Biochemist: A phenylalanine in one of the target's loops has several binder side chains gathered around it. What are we looking at?

The target, a Rhizobiaceae protein containing a GreA/GreB transcription elongation factor C-terminal domain: MTTPLLCYLTTNDHAILREILDQDPRDKAYSRLLRRKLSQAEIYSPRNVPGDVVTINSRVTFCVDAGAPRTANVVRNESLDFPIYTVSVRSLMGLGLLGMRTGGTIVVETERGGSQKLNVIRLDSQAPAPHQRDDRRCETSVSWTRARVHQ

The starting design, an 84-residue minibinder: SREKKRILRLYLKYLLKLIAGKKSPDKIFEEFKRELRGYKSESLKRRAESKFKQLRDQAKEIPFAEFKKQGEIVAKQTERLSAQ

Predicted starting complex, target first:
Amino acid sequence: MTTPLLCYLTTNDHAILREILDQDPRDKAYSRLLRRKLSQAEIYSPRNVPGDVVTINSRVTFCVDAGAPRTANVVRNESLDFPIYTVSVRSLMGLGLLGMRTGGTIVVETERGGSQKLNVIRLDSQAPAPHQRDDRRCETSVSWTRARVHQ
Amino acid sequence: SREKKRILRLYLKYLLKLIAGKKSPDKIFEEFKRELRGYKSESLKRRAESKFKQLRDQAKEIPFAEFKKQGEIVAKQTERLSAQ
């Protein structure tokens, strides 16, 4: 928690996290991690994001502390129609995984007040670039001035 | 809807087959798709098919013991939704 975060976000994922921030999440640990990721992220268009970055709708294999590897889909919202195994970016674990690269680690608070270490082992698949909304330029605003935009 | 609950029960039936580990995930998915054709709502069928494909893929890609643990969680969620 004392080291800088390395965080890589697509323009789409950054927008989703910004939308969540604008809804003013009540959980203070969640809000702290959210603000830190938004302030420190390097931003890419979906076509230019490195292939080993955890994005929304990616499938990732990771460890929690010293535990056995787990594989989950990282999603914006949990599906309530036809369940699959997912980790939502609205949870501390999902937010922690989002924007990490293979080999990366992060320590996140748990909802019960402790902490856990997440270690990204591999990206089993990365979400494809959205066709209609993708452009090669990321728009920079005052709220994004600390993030480096990559095209 | 009653059709959504019926499709959820079908989804659960085939998820339990994936967890049992006695038949290839690909064959189970093809059987699910075949039985799914008998339902009316194209939107529900497309969503159910898309999500079950992801379960099939997970069954092939991660160690079976881990898949079974995750699948049991998903099965309980599916059962609760189908019972509402």
């Amino acid at each position: 928690m004392t080291t800088p975060l390395l965080c890589y976000l697509t323009t789409n994922d950054h927008a989703i996290l910004r939308e969540i921030l604008d809804q003013d999440p009540r959980d203070k640990a969640y809000s702290r991690l959210l603000r830190r990721k938004l302030s420190q992220a390097e931003i890419y268009s979906p076509r230019n994001v490195p292939g080993d970055v955890v994005t929304i709708n990616s499938r990732v294999t990771f460890c929690v502390d010293a535990g056995a590897p787990r594989t989950a889909n990282v999603v914006r919202n949990e599906s309530l129609d036809f369940p699959i195994y997912t980790v939502s970016v609205r949870s501390l674990m999902g937010l922690g995984l989002l924007g990490m690269r293979t080999g990366g680690t992060i320590v996140v608070e748990t909802e019960r007040g402790g902490s856990q270490k997440l270690n990204v082992i591999r990206l089993d698949s990365q979400a494809p670039a959205p066709h209609q909304r993708d452009d090669r330029r990321c728009e920079t605003s005052v709220s994004w001035t600390r993030a480096r935009v990559h095209q | 809807s009653r059709e959504k609950k019926r499709i959820l029960r079908l989804y659960l039936k085939y998820l339990l087959k994936l967890i049992a580990g006695k038949k290839s995930p690909d064959k189970i998915f093809e059987e699910f798709k075949r039985e799914l054709r008998g339902y009316k709502s194209e939107s529900l069928k497309r969503r159910a098919e898309s999500k079950f494909k992801q379960l099939r893929d997970q069954a092939k890609e991660i160690p079976f013991a881990e898949f079974k643990k995750q699948g049991e969680i998903v099965a309980k969620q599916t059962e609760r939704l189908s019972a509402q």

Structural biologist: That is the target's F82, in a loop running from E78 to Y85. Binder helices 1 and 3 surround it, and helix 4 lies against the target's P83, I84 and Y85. Helix 3 also reaches strands bearing the target's R59 and N73. Every structure and outcome here is computed by a predictive model rather than measured in an assay. Each mutant is built on, and compared with, the best design so far, which we call the parent sequence.

Biochemist: What does D57N do, in the binder's helix 3?

Structural biologist: It ranks about the same. Aspartate and asparagine both only graze the target's R59, so the charge probably contributes little from there. The parent sequence keeps D57.

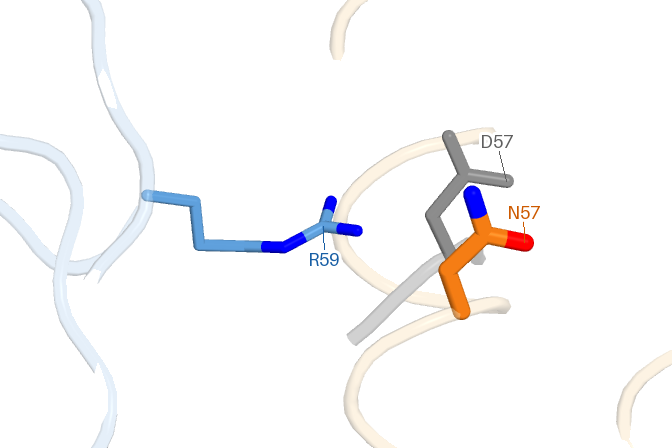
D57N beside the target's R59, with the old side chain gray, the new one orange and target residues blue. Only one of the repeated predictions is pictured each time, with dashes for its possible hydrogen bonds; the discussion ignores those that don't recur across predictions.

Biochemist: And K51R/Q77R, in helices 3 and 4?

Structural biologist: Predicted affinity increases, and this mutant becomes the parent sequence. R51 keeps the lysine's packing against the target's F82 and I84, and adds a hydrogen bond to the F82 backbone. R77 still rests on the target's P83, as the glutamine does, but also forms a salt bridge with E78 and hydrogen bonds to the backbone of S79 and I84. Nearby, the binder's R47 gains packing against the target's D81.

Arginine's long stem and multiple hydrogen-bond donors plausibly suit a loop offering both nonpolar surface and backbone carbonyls. We cannot tell which edit matters more.

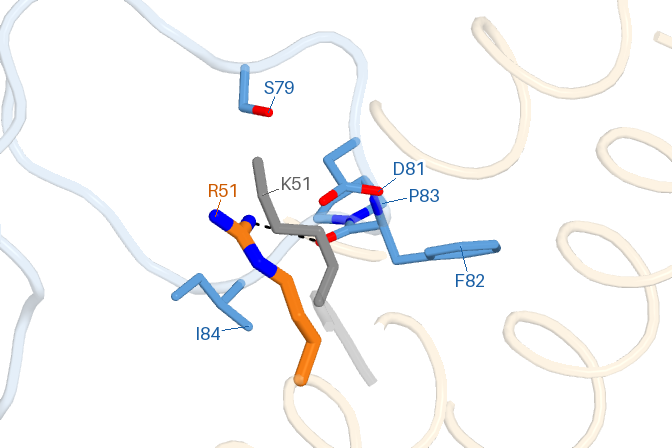
K51R with the target's S79, D81, F82, P83 and I84.

Biochemist: How about Y11W/L81W, in helices 1 and 4?

Structural biologist: That mutant ranks worse and is set aside. W11 retains the tyrosine's packing on the target's F82 and P83 and its hydrogen bond to the P83 backbone, while also reaching I84. W81 adds the target's S79 to the leucine's contacts with L80 and P83. Elsewhere, the binder's K4 gains a salt bridge with the target's D81, and the binder's V74 loses touch with I84.

The contacts do not readily explain the decline. The larger rings may disturb the fit, but neither can be singled out.

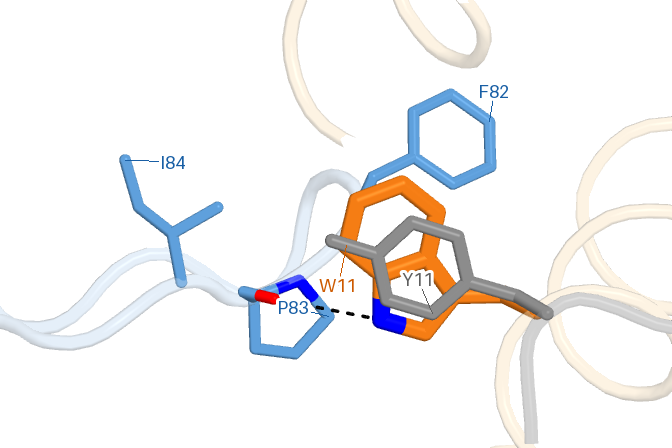
Y11W with the target's F82, P83 and I84.

Biochemist: What happens with I7V/E61R, in helices 1 and 3?

Structural biologist: The ranking hardly moves, so neither edit is kept. Valine lies against the target's F82, as isoleucine does. The binder's E61 forms a salt bridge with the target's R59 but sits near the like-charged D124. Arginine reverses that, pairing with D124 while approaching R59. One attraction and repulsion may simply be traded for another.

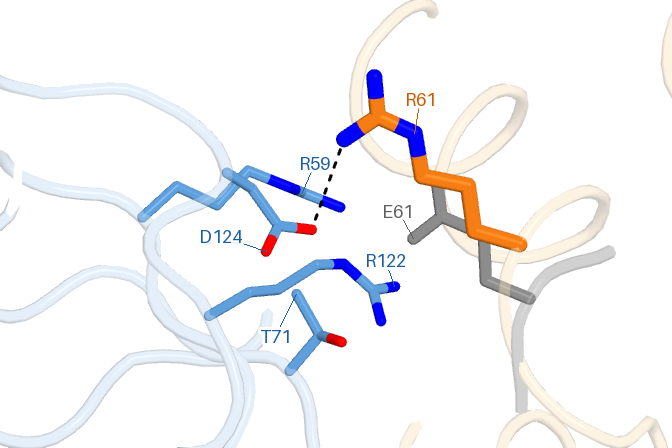
E61R among the target's R59, T71, R122 and D124.

Biochemist: What about Y11A on its own?

Structural biologist: Predicted affinity decreases, and Y11 stays. Alanine still touches the target's P83, but loses the packing on F82 and the hydrogen bond to the P83 backbone. The binder's K4 and L8 make new contacts with the loop, while its R47 stops packing on the target's D81 and its E61 parts from R59 and D124. I infer that the tyrosine helps seat the loop, both filling space and supplying a hydrogen bond.

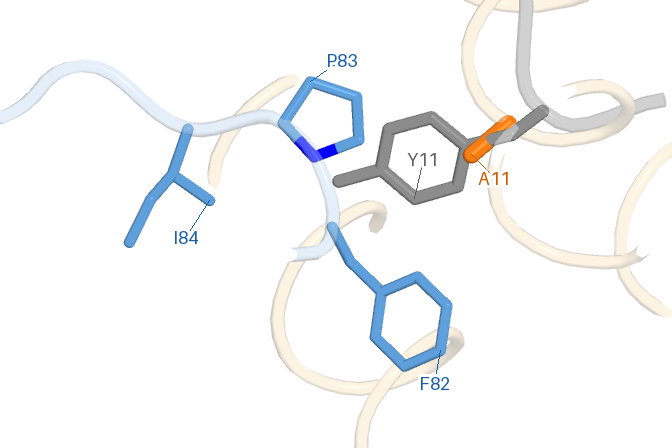
Y11A with the target's F82, P83 and I84.

Biochemist: How does L44E/Q58R fare, with both edits in helix 3?

Structural biologist: It ranks far worse and is dropped. In the parent sequence, L44 packs against the target's F82, while Q58 lies on T71 and hydrogen bonds to its backbone. The mutant has no reliable docked arrangement, so its contacts are unknown. A carboxylate beside the phenyl ring could be costly, as could an arginine near the target's R59, and this pair cannot separate those possibilities.

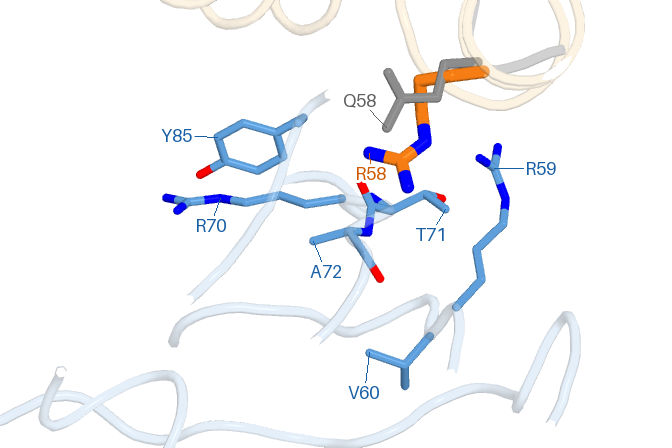
Q58R overlaid on the parent's pose, with the target's R59, V60, R70, T71, A72 and Y85.

Biochemist: And L8N, in helix 1?

Structural biologist: Predicted affinity falls sharply, so the leucine remains. L8 provides a nonpolar surface for the target's F82, and with asparagine the binder can no longer be placed with confidence. A polar amide probably makes a poor partner for that ring, and asparagine is also less favorable in a helix.

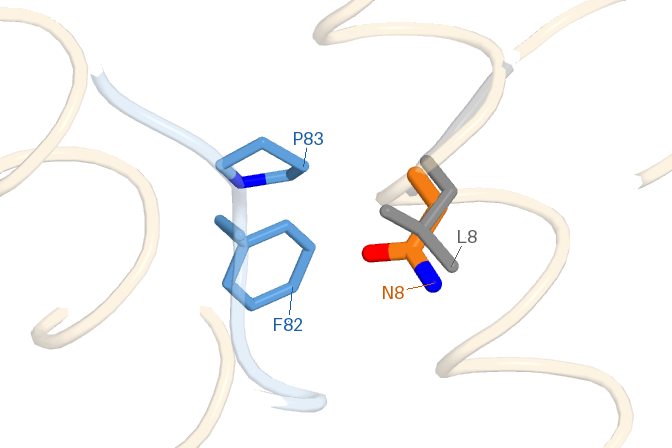
L8N superimposed on the parent's pose, beside the target's F82 and P83.

Biochemist: What comes of A48P, in helix 3?

Structural biologist: This one ranks far below the parent sequence and is discarded. The binder's A48 tucks its methyl group against the target's F82, whereas the proline version yields no dependable complex. Proline lacks the backbone NH that a helix uses for hydrogen bonding, so it may distort this wall of the pocket holding F82.

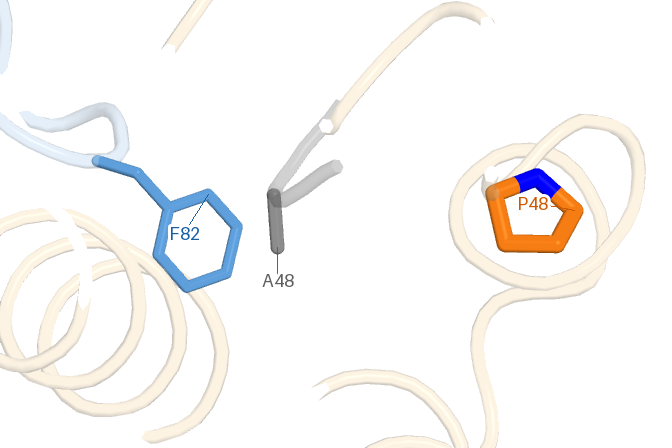
A48P laid onto the parent's pose, beside the target's F82.

Biochemist: What is the effect of E61Q?

Structural biologist: Predicted affinity is essentially unchanged, and the parent sequence keeps E61. Glutamine gives up the salt bridge with the target's R59, escapes the like charge of D124, and shows a backbone hydrogen bond to R122. Together with the arginine result, this suggests that charge at binder position 61 brings little net benefit.

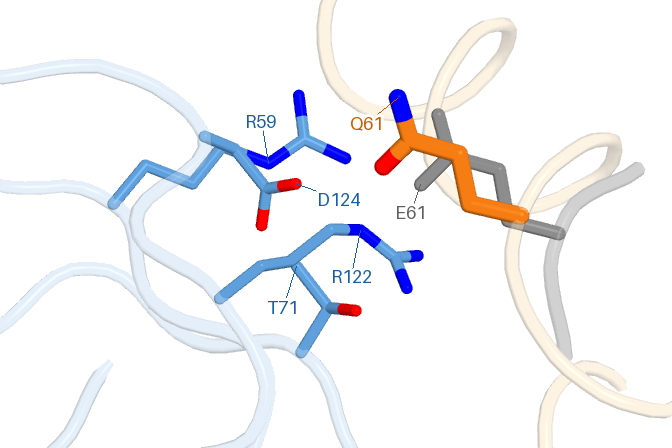
E61Q among the target's R59, T71, R122 and D124.

Biochemist: And Y11L/R77M together?

Structural biologist: The mutant ranks far worse, so both original residues stay. No trustworthy binding mode emerges. Leucine cannot reproduce the side-chain hydrogen bond from Y11 to the target's P83 backbone. Methionine cannot replace R77's salt bridge with the target's E78 or its bonds to the loop backbone. Nonpolar packing alone seems insufficient, though each edit's share is unknown.

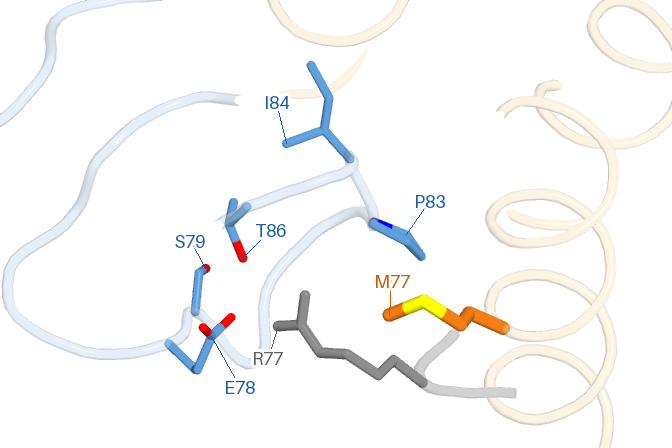
R77M with the target's E78, S79, P83, I84 and T86.

Biochemist: Where does I7F/R47F/R51Y land?

Structural biologist: Predicted affinity drops steeply, and none of these edits carries forward. In the parent sequence, all three residues touch the target's F82. R47 also forms a salt bridge with the target's D81, and R51 hydrogen bonds to the F82 backbone. The mutant's placement is too uncertain to read contacts from. The aromatic rings may crowd the pocket while sacrificing the arginines' polar interactions.

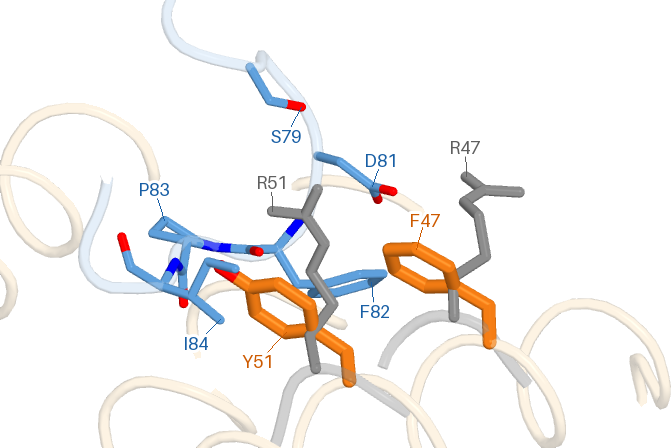
R51Y and R47F overlaid on the parent's pose, with the target's S79, D81, F82, P83 and I84.

Biochemist: What about A48D?

Structural biologist: It ranks much worse, with no convincing docking, so A48 stays. Aspartate would put a charge where the methyl group meets the target's F82, close to the acidic D81. Like proline, it is also a poorer helix former than alanine. Both results fit a need for a small, nonpolar residue that supports the helix.

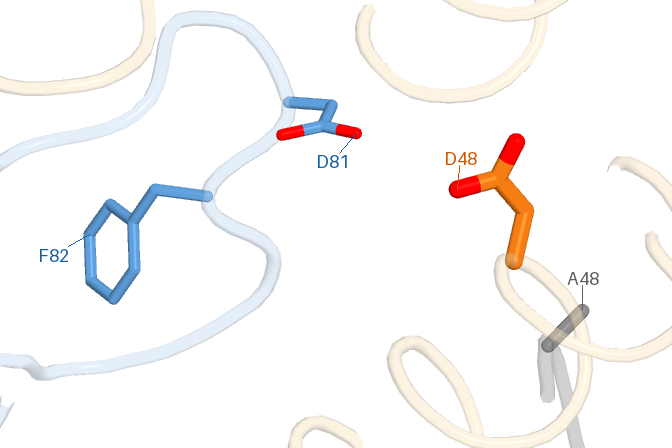
A48D beside the target's D81 and F82.

Biochemist: And L8S?

Structural biologist: There is a large decrease in predicted affinity, and L8 is retained. Again the model cannot settle on a complex. Serine is too short and polar to reproduce leucine's packing on the target's F82. Since asparagine fares similarly, losing nonpolar bulk is a likely common cause, whether at the interface or within the binder's own fold.

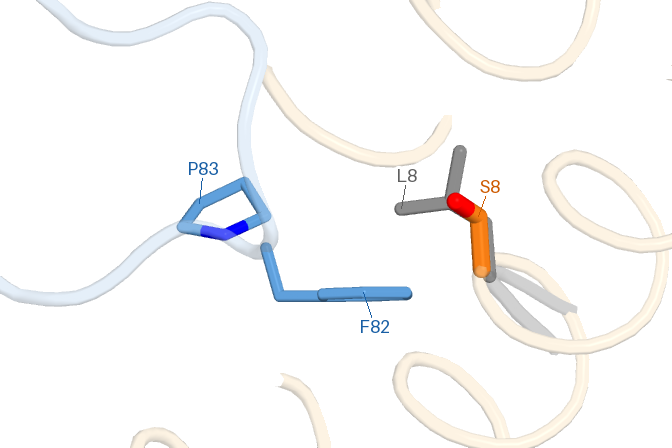
L8S superimposed on the parent's pose, beside the target's F82 and P83.

Biochemist: What does Q54E/Q58F/I62M do, in helix 3 and the following loop?

Structural biologist: It ranks far better and becomes the parent sequence. E54 keeps the glutamine's packing on the target's I84, hydrogen bonds to N73 and adds a salt bridge with R59. F58 gives up the hydrogen bond to the target's T71 backbone but spreads across R59, T71, A72, I84 and Y85. Where I62 only brushes the target's P69 and T71, M62 settles against R70, T71 and Y85. The binder's Q70 also gains packing on the target's R70.

Together, the edits appear to fill out a patch joining the target's strands to its loop, with an acid suitably placed beside R59. No single edit can take the credit.

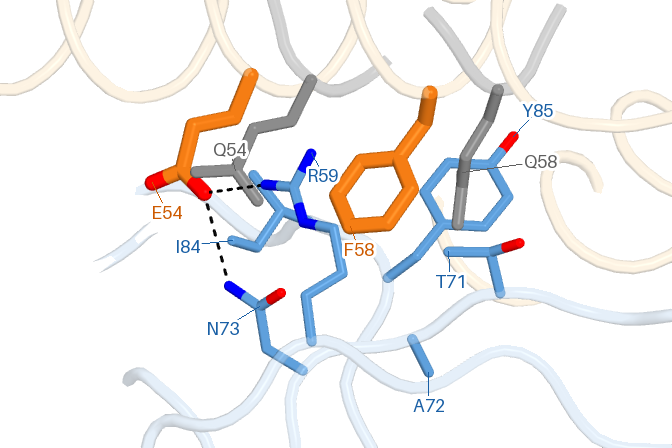
Q58F and Q54E with the target's R59, T71, A72, N73, I84 and Y85.

Biochemist: How does T78I compare, in helix 4?

Structural biologist: It comes out roughly level, so T78 remains. Both beta-branched side chains rest on the target's P83. The binder's R77 picks up a hydrogen bond to the target's S79 backbone, while the binder's V74 loses its contact with I84. The extra nonpolar bulk seems to add little.

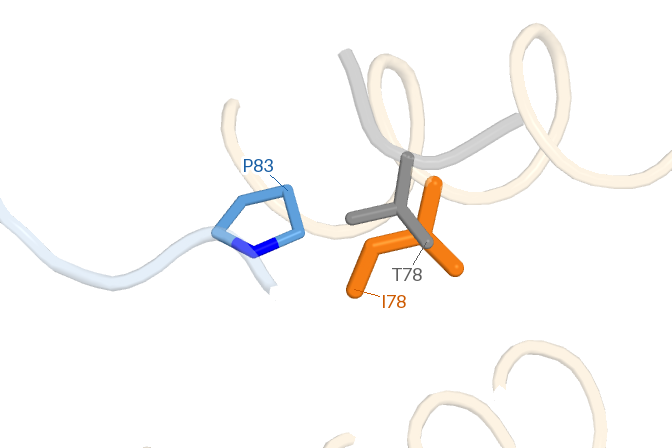
T78I beside the target's P83.

Biochemist: And E61S?

Structural biologist: Predicted affinity increases, and the edit is kept. The glutamate's salt bridge with the target's R59 disappears. Serine instead nestles against T71 and hydrogen bonds to it, with backbone hydrogen bonds to T71 and R122 as well. Removing the charge is probably not the whole explanation, since glutamine makes no difference, albeit in an earlier parent sequence. A short polar side chain may allow a closer fit, especially now that the binder's E54 also pairs with R59.

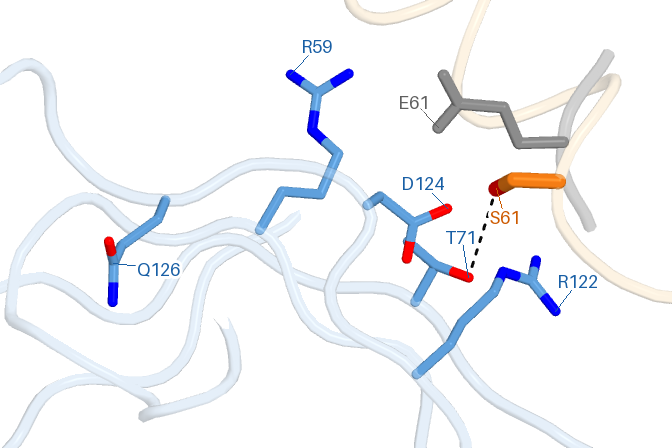
E61S with the target's R59, T71, R122, D124 and Q126.

Biochemist: Which design is best overall?

Structural biologist: That one, carrying K51R/Q54E/Q58F/E61S/I62M/Q77R. It ranks far better than the starting design, and its interface is predicted with confidence.

Its sequence is: SREKKRILRLYLKYLLKLIAGKKSPDKIFEEFKRELRGYKSESLKRRAESRFKELRDFAKSMPFAEFKKQGEIVAKRTERLSAQ

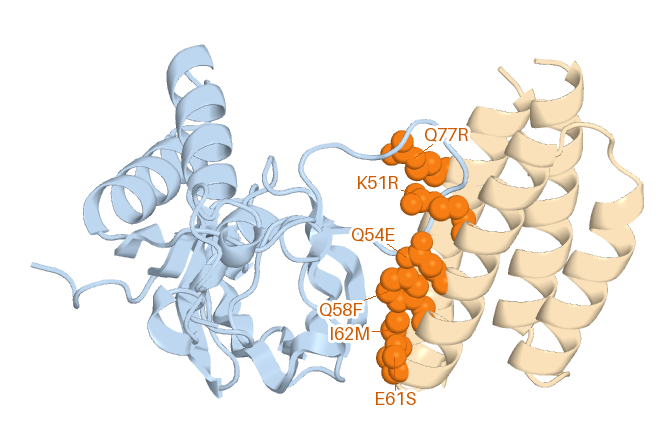
The final complex, with the target pale blue, the binder pale orange and side chains that differ from the start as orange spheres.

Biochemist: So what does this target want from a binder?

Structural biologist: The predictions favor a snug, nonpolar pocket for the target's F82, with leucine at binder position 8, alanine at 48 and tyrosine at 11, which also bonds to the loop backbone. Around it, they favor arginines at binder positions 47, 51 and 77 to engage the target's D81, backbone and E78. Against the strands, they favor an acid at 54, an aromatic ring at 58 and methionine at 62, supported only as a group, plus a small hydrogen-bonding residue at 61.

They disfavor polar residues at binder position 8, proline or aspartate at 48, and alanine at 11. Combinations that add bulky aromatics around the loop or strip away its hydrogen-bond partners also rank worse, so extra nonpolar surface appears useful only where there is room and no key polar anchor is lost.